User: What is the target, and where is the site?

Reply: It is a DUF4176 domain-containing protein from Bacillus, possibly just one domain of it. The site spans strands and loops rich in aromatic and acidic side chains.

User: Here is the target sequence: MGQNLELELLPIGSVIMFKDWEHPLMVYGRKQMDSETKRTWDYVCCYFPHGNISSEYNFFLNHEDISSVLHLGFINEAELEFQKLFKKEVEEKR

And the starting nanobody: QVQLVESGGGLVQAGGSLRLSCAASGSIFSVANLGWYRQAPGKQRELVAAITSRGRTNYADSVKGRFTISRDNAKNTVYLQMNSLKPGDTAVYYCNLEVLRRRYYVDYWGQGTQVTVSS

Backbone model:
């Protein structure tokens, strides 16, 4: 499985840039509901390499908010199987 | 909550040098964008120098070549080395810390330190 495989969402552990913010973030959750807004977001991120230091610095964002991907997270057979759930969910929504 | 405390201001002769320091509290200094702004009486606050978390710097044209911004993440401190000072540099200098918090940029400001350059 190479990085050429089409993924619905980035894998856990991916390191990304958010809009024009220069400090990288890391994906540690996907399709998560933010209890404050009651919205489901594509990703929950934290500062890289600091990690999830507090709720003040957990970032709920969508794929279109990502300006670049610095590192793609680990992909194995389990990850590819999990990705099918994301693809199925997208195809079934109106 | 971030607190910023500036130091190093004072009275200096034209042509002289000063080094301003700004110490920050908290654990997020290393992710932040940092800046120095200044405000002379009756004027608007203006950017003097900025440095990003990756170390990229930006200077106002009026201070290029004379001022140098730097940061020490181990000490949670940002510095402004001011050389070849001119009377026009007289102002209160403010430290700024900008950080992404959830989905918003948040700015924290120090109380300021006076720099007075005599001719």

How should I read the results?

Reply: Every structure and binding outcome here is computed, and none is measured. Numbering runs sequentially along each chain, without an antibody scheme. Each variant changes the nanobody and is compared with the parent sequence, the best design so far.

User: What does R103V do? In CDR3, Arg103 rests against the target's Trp41.

Reply: It is predicted to be deleterious, and no reliable complex emerges. Valine may reach Trp41 poorly in this version of the loop. The parent stays.

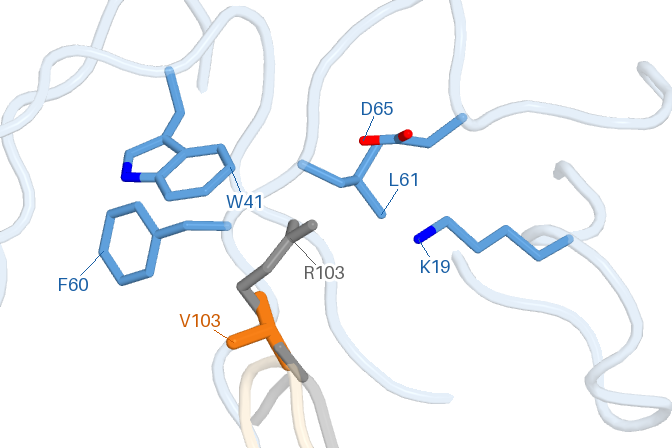
R103V near target Trp41 and Phe60, with the old side chain gray, the new one orange and target residues blue. These views use one predicted model apiece and draw its polar contacts as dashes; a bond that most other predictions lack is treated as absent in the text.

User: What about L100N with Y105W? In CDR3, Leu100 contacts target Phe18, Trp21 and Phe59, and its backbone hydrogen-bonds to Tyr47. Tyr105 touches target Trp21 and hydrogen-bonds to Asp20.

Reply: The pair is a predicted loss, with uncertain placement. Polar asparagine may suit the aromatic patch poorly, and tryptophan lacks tyrosine's hydroxyl, but their effects cannot be separated.

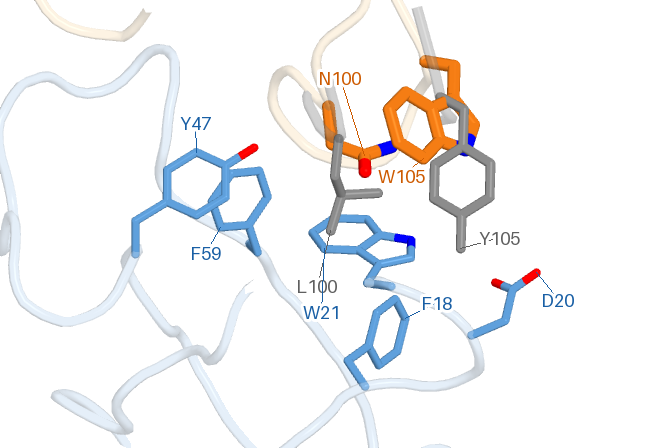
L100N and Y105W near target Phe18, Asp20, Trp21 and Phe59.

User: And V31N? In CDR1, Val31 sits against target His23, Tyr47 and His50.

Reply: This variant is predicted to bind more weakly and has no dependable pose. Those rings probably prefer a nonpolar neighbor to an amide that must shed water.

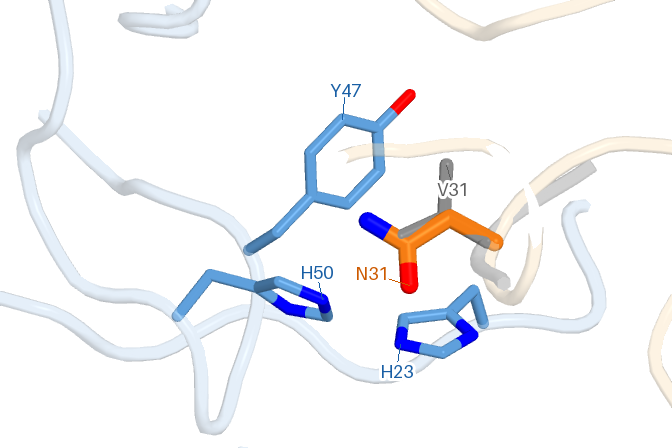
V31N among target His23, Tyr47 and His50.

User: Consider T52V, S53G and R102Q. In CDR2, Thr52 and Ser53 hydrogen-bond to target Glu22 and His23, respectively. In CDR3, Arg102 forms salt bridges with target Asp34 and Glu36 and hydrogen bonds with Glu56 and Asn58.

Reply: Together they are predicted to be deleterious, leaving the complex poorly defined. Losing the hydroxyls or the positive charge could each contribute.

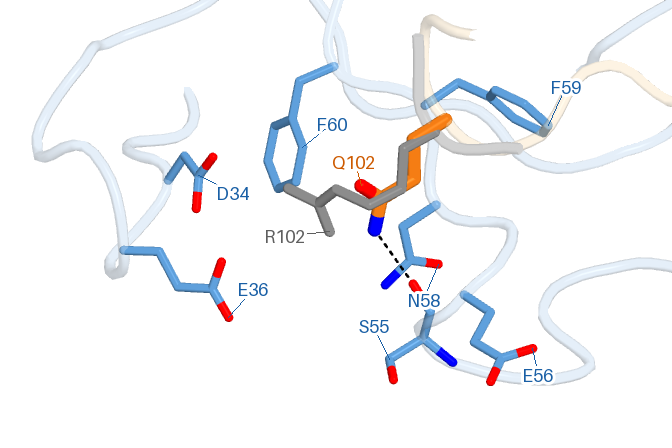
R102Q near target Asp34, Glu36, Glu56 and Asn58.

User: How does R54H fare? In CDR2, Arg54 touches target Met17 and hydrogen-bonds to the backbone of Glu22.

Reply: It is a predicted loss. With no trustworthy pose, the reason is unclear, though the histidine ring may fit this loop awkwardly.

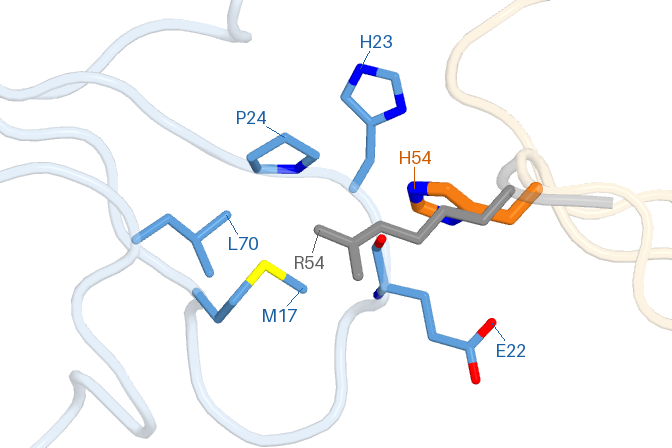
R54H near target Met17 and Glu22.

User: Suppose we combine L100F, R101L and Y105R. Leu100 occupies the target's aromatic patch, Arg101 touches target Tyr57 and pairs with Glu56, and Tyr105 meets target Asp20 and Trp21.

Reply: Weaker binding is predicted, without a credible pose. Phenylalanine may crowd the patch and leucine cannot form a salt bridge, but no single change can be blamed.

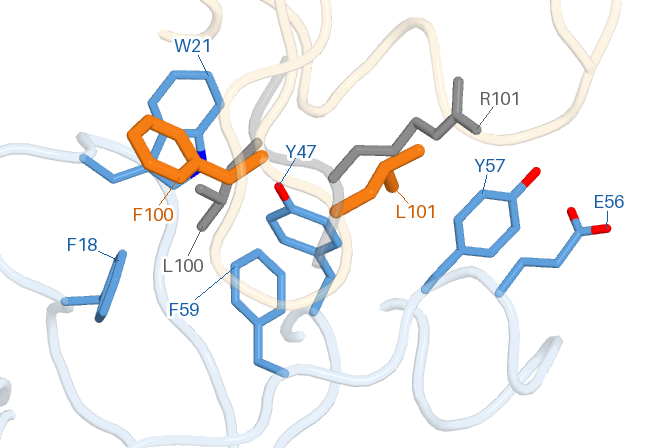
L100F and R101L near target Trp21, Glu56, Tyr57 and Phe59.

User: What about V31M and T52N? Val31 contacts target His23, Tyr47 and His50, while Thr52 hydrogen-bonds to target Glu22.

Reply: They are predicted to be deleterious, and the placement is unreliable. Both side chains grow longer, perhaps straining a close fit.

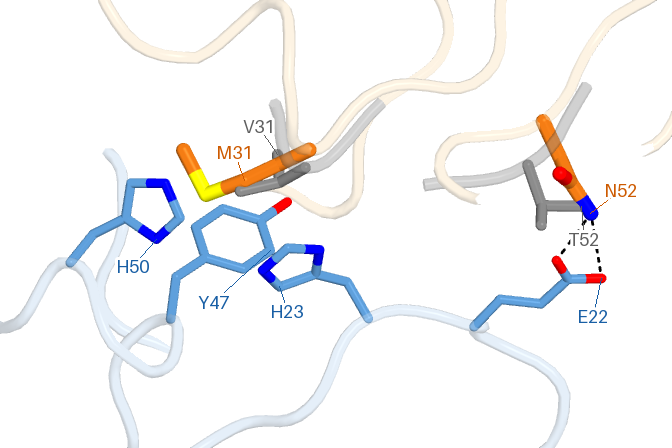
V31M and T52N near target Glu22, His23, Tyr47 and His50.

User: And E98W? In CDR3, Glu98 only grazes target Trp21.

Reply: That is a predicted loss, with no convincing complex. There may be too little room for another large ring. The starting sequence remains the parent.

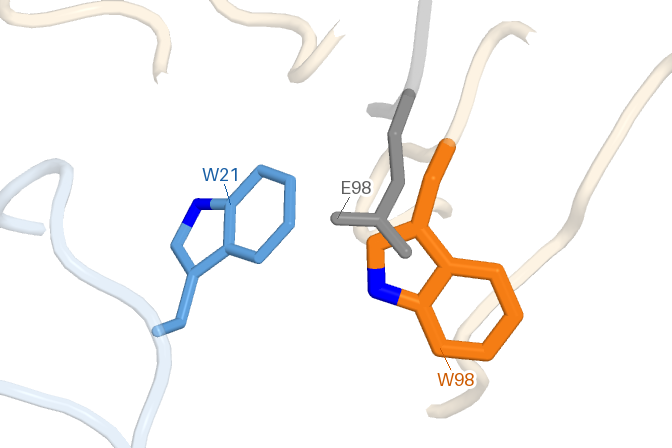
E98W beside target Trp21.

User: Take L100M with R101K. Leu100 meets target Phe18, Trp21 and Phe59, and Arg101 meets target Glu56 and Tyr57.

Reply: The pair is predicted to be neutral and is not kept. Met100 misses Phe18 but retains the other contacts, and Lys101 preserves the Glu56 salt bridge. Elsewhere, Arg54 now touches target Glu22 and Tyr105 loses its bond to target Asp20. Conserving hydrophobicity and charge probably explains the tolerance.

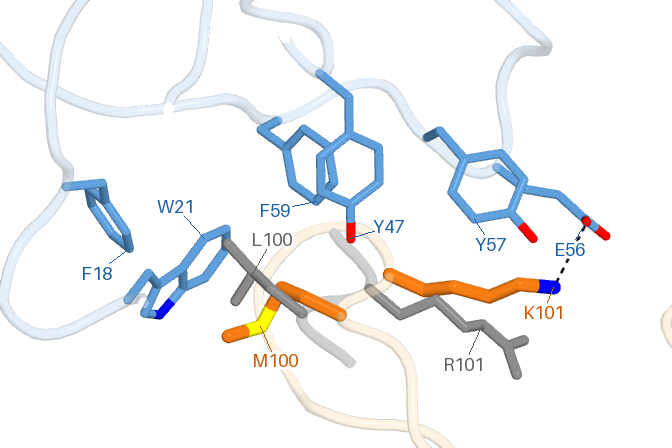
L100M and R101K near target Trp21, Glu56, Tyr57 and Phe59.

User: What does S27W do? In CDR1, Ser27 just brushes target Ile53.

Reply: It is predicted to be beneficial and enters the parent sequence. Trp27 lies against target Tyr47, His50, Ile53 and Tyr57. The binder's Ile28 also reaches Tyr47, although Val31 leaves His50. The broad indole ring likely covers surface that serine leaves exposed.

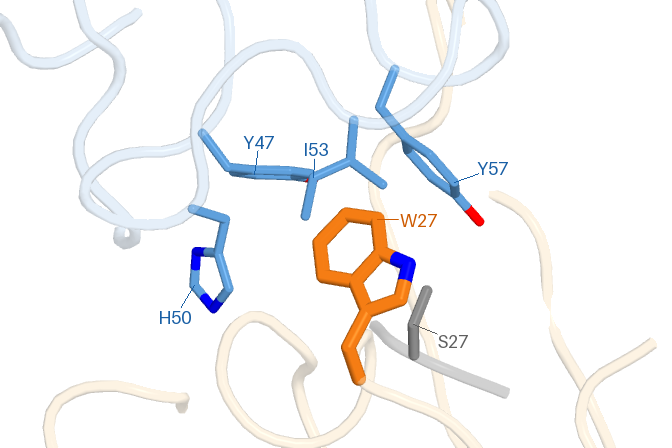
S27W among target Tyr47, His50, Ile53 and Tyr57.

User: How about S53Y with L100P? Ser53 hydrogen-bonds to target His23, and Leu100 sits in the target's aromatic patch.

Reply: This is a predicted loss, so the parent stays. Tyr53 touches target Glu22 and His23 but lacks the hydrogen bond. Pro100 keeps Trp21 and Phe59, adds contact with His23 and Tyr47, and misses Phe18. The lost bond or a constrained CDR3 backbone may outweigh the additions.

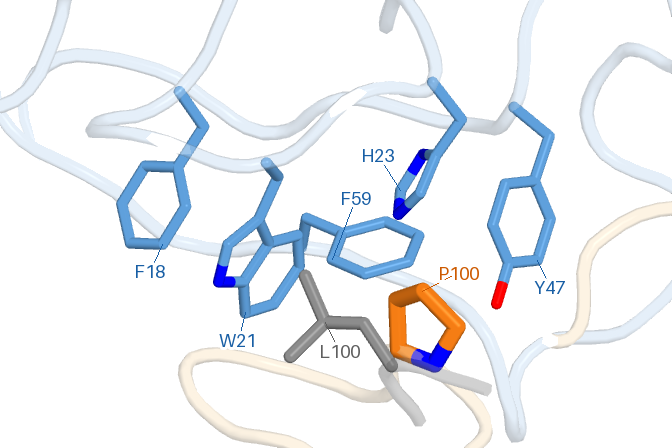
L100P near target Phe18, Trp21, His23, Tyr47 and Phe59.

User: And R54P? In the current parent, Arg54 leans on target Glu22.

Reply: This variant is predicted to bind more tightly and becomes the parent. Pro54 touches the same residue, so contacts do not explain the gain. Proline may hold CDR2 in a useful shape, which histidine would not.

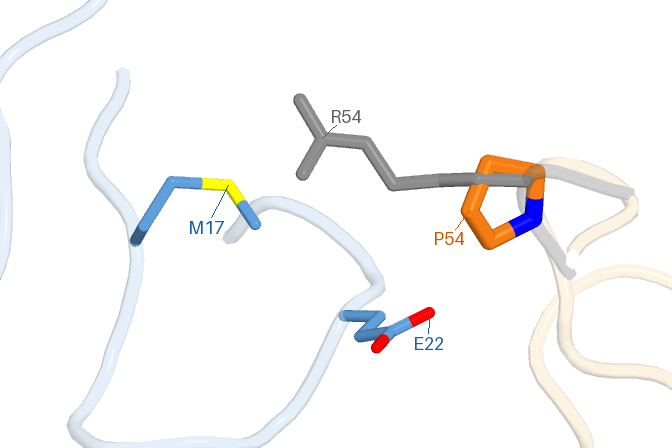
R54P near target Met17 and Glu22.

User: What happens with W27I and T52N? Trp27 covers target Tyr47, His50, Ile53 and Tyr57, and Thr52 hydrogen-bonds to target Glu22.

Reply: A large loss is predicted, and both are dropped. Ile27 only skims Tyr57, whereas Asn52 keeps the Glu22 bond. That suggests the missing ring matters most, though this variant does not isolate it.

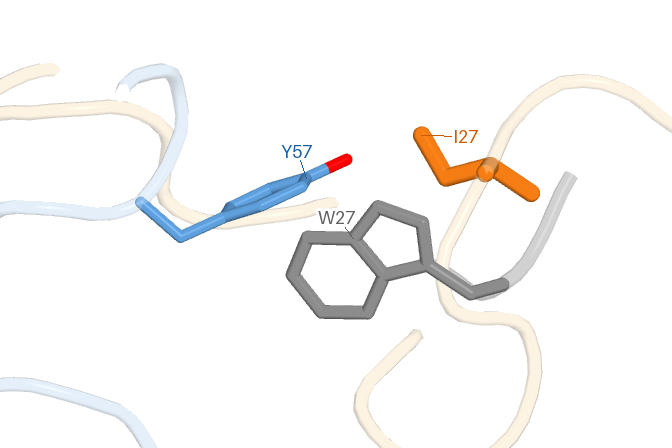
W27I near target Tyr57, with the old binder laid onto the new pose.

User: Consider R56Y, R101K and R102Y. Arg56 in CDR2 forms a salt bridge with target Glu22, and Arg101 touches target Glu56 and Tyr57. Arg102 pairs with target Glu36 and bonds backbone to backbone with Glu56.

Reply: The set is predicted to be strongly deleterious and is discarded. Lys101 keeps its contacts, but Tyr56 finds no lasting partner and Tyr102 makes only glancing contacts. Removing positive charges that face acidic residues is the likely cost.

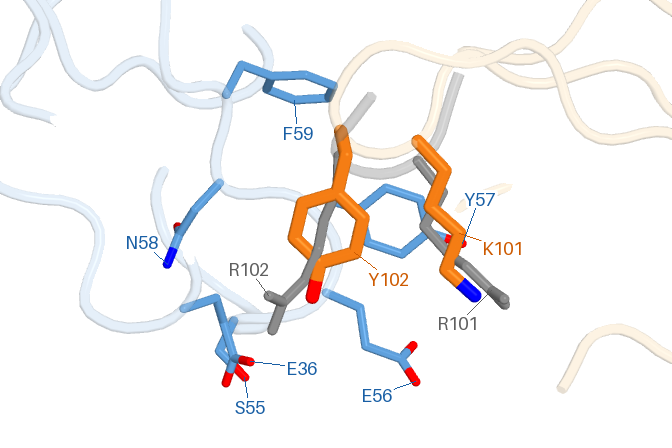
R102Y and R101K near target Glu36, Glu56, Tyr57 and Asn58.

User: What about R101K, R103V and Y104S? Arg101 touches target Glu56 and Tyr57, Arg103 touches target Trp41, and Tyr104 has no consistent partner.

Reply: They give a predicted gain, and all are carried forward. Lys101 forms a salt bridge with Glu56, Val103 nestles against target Trp41 and Phe60, and Ser104 brushes target Phe59. Arg102's backbone bonding shifts from target Glu56 to Asn58 and Phe60, suggesting that CDR3 settles differently. R103V alone is a predicted loss in the starting sequence, so its effect seems to depend on context.

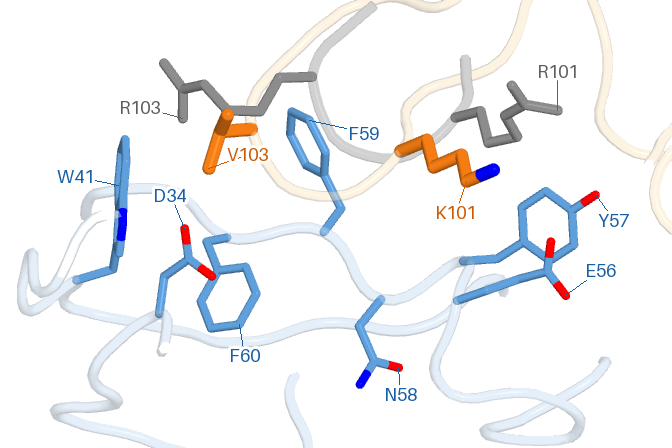
R101K and R103V near target Trp41, Glu56, Tyr57 and Phe60.

User: How does W27L fare? Trp27 still spans target Tyr47, His50, Ile53 and Tyr57.

Reply: It is predicted to bind far more weakly, so tryptophan stays. Leu27 merely grazes His50, and Ile28 loses Tyr47. Hydrophobicity alone seems insufficient without the ring's breadth.

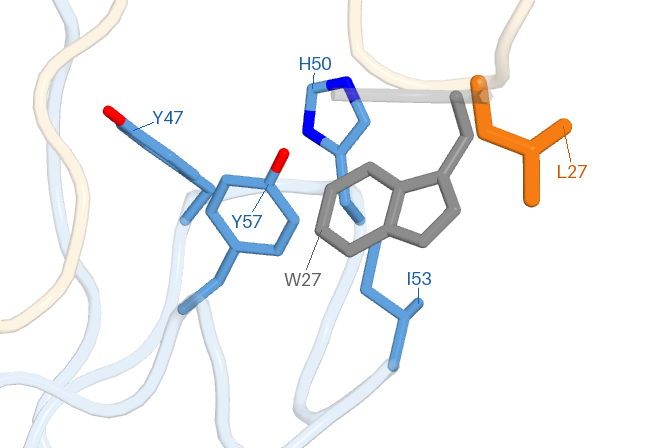
W27L near target Tyr47, His50, Ile53 and Tyr57.

User: And V99I with Y105R? In CDR3, Val99 lightly touches target Trp21, Tyr47 and Tyr57. Tyr105 contacts target Phe18 and Trp21 and hydrogen-bonds to Asp20.

Reply: The pair is predicted to be beneficial and joins the parent. Ile99 rests against Tyr57, which Lys101 gives up, and Arg105 trades the aromatic contacts for a salt bridge with Asp20. Added nonpolar reach and charge pairing could each help. The earlier predicted loss involving Y105R may stem from its companion changes.

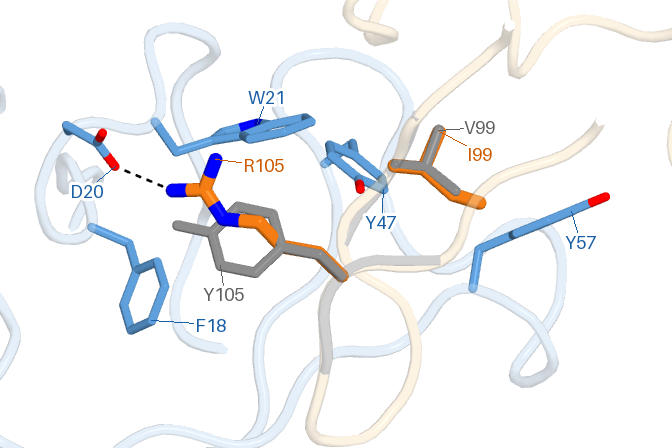
Y105R and V99I near target Asp20, Trp21 and Tyr57.

User: What does W27T do to Trp27's contacts with target Tyr47, His50, Ile53 and Tyr57?

Reply: It brings a large predicted loss and is set aside. Thr27 retains only a faint contact with Tyr57, probably because it is too small to span the patch.

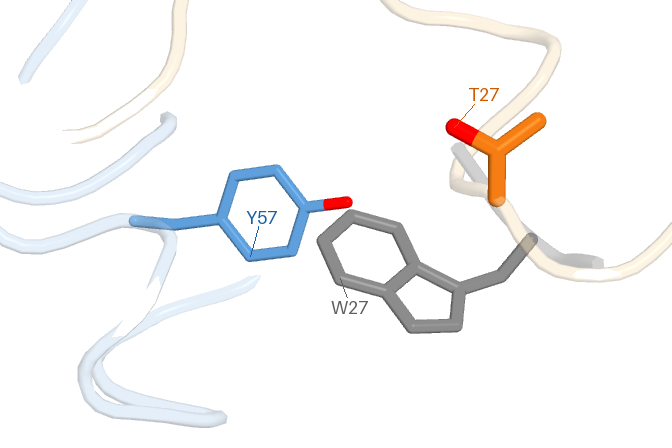
W27T near target Tyr57, with the old binder laid onto the new pose.

User: And S30N? In CDR1, Ser30 hydrogen-bonds to target His50.

Reply: It is predicted to be neutral, and serine stays. Asn30 loses the bond and only brushes target His23 and His50, suggesting that this bond contributes little.

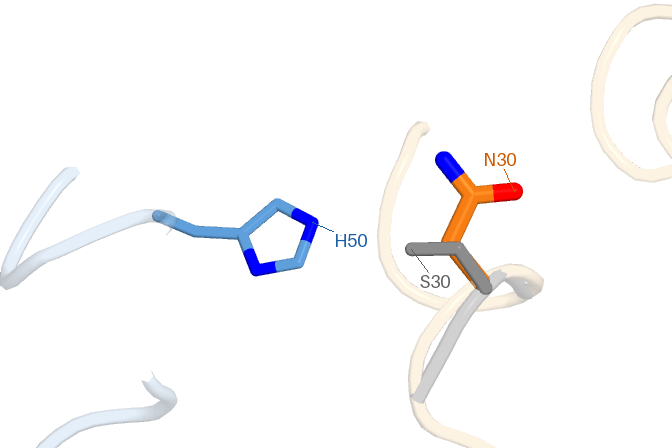
S30N beside target His50.

User: Which design comes out best?

Reply: The one carrying S27W, R54P, V99I, R101K, R103V, Y104S and Y105R. It is predicted to bind far more tightly than the start, with a confidently modelled interface.

Its sequence is: QVQLVESGGGLVQAGGSLRLSCAASGWIFSVANLGWYRQAPGKQRELVAAITSPGRTNYADSVKGRFTISRDNAKNTVYLQMNSLKPGDTAVYYCNLEILKRVSRVDYWGQGTQVTVSS

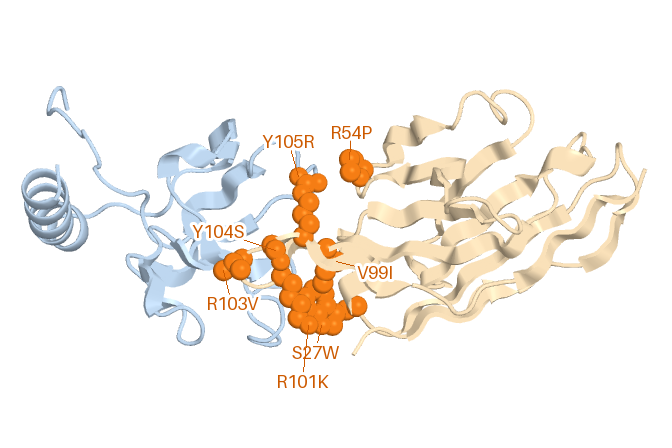
The final complex, with the target pale blue, the binder pale orange and side chains that differ from the start as orange spheres.

User: What does this target want from a binder?

Reply: The predictions favor nonpolar contact with its aromatic patches and positive charge opposite its acids. The clearest preference is tryptophan at binder position 27, across target Tyr47, His50, Ile53 and Tyr57. Compact hydrophobic residues suit the other patches: Val31 at target His23 and Tyr47, Ile99 at Tyr57, Leu100 at Phe18, Trp21 and Phe59, and, in the final loop context, Val103 at Trp41 and Phe60.

For charge, they favor the binder's Arg56 opposite target Glu22, Lys101 opposite Glu56, Arg102 opposite Asp34 and Glu36, and Arg105 opposite Asp20, though this evidence comes from combined changes. In CDR2, they favor proline at 54, with Thr52 and Ser53 hydrogen-bonding to target Glu22 and His23.

They argue against smaller residues at binder position 27, asparagine at 31, histidine at 54, tryptophan at 98, and combinations that strip the charges facing the target's acidic residues.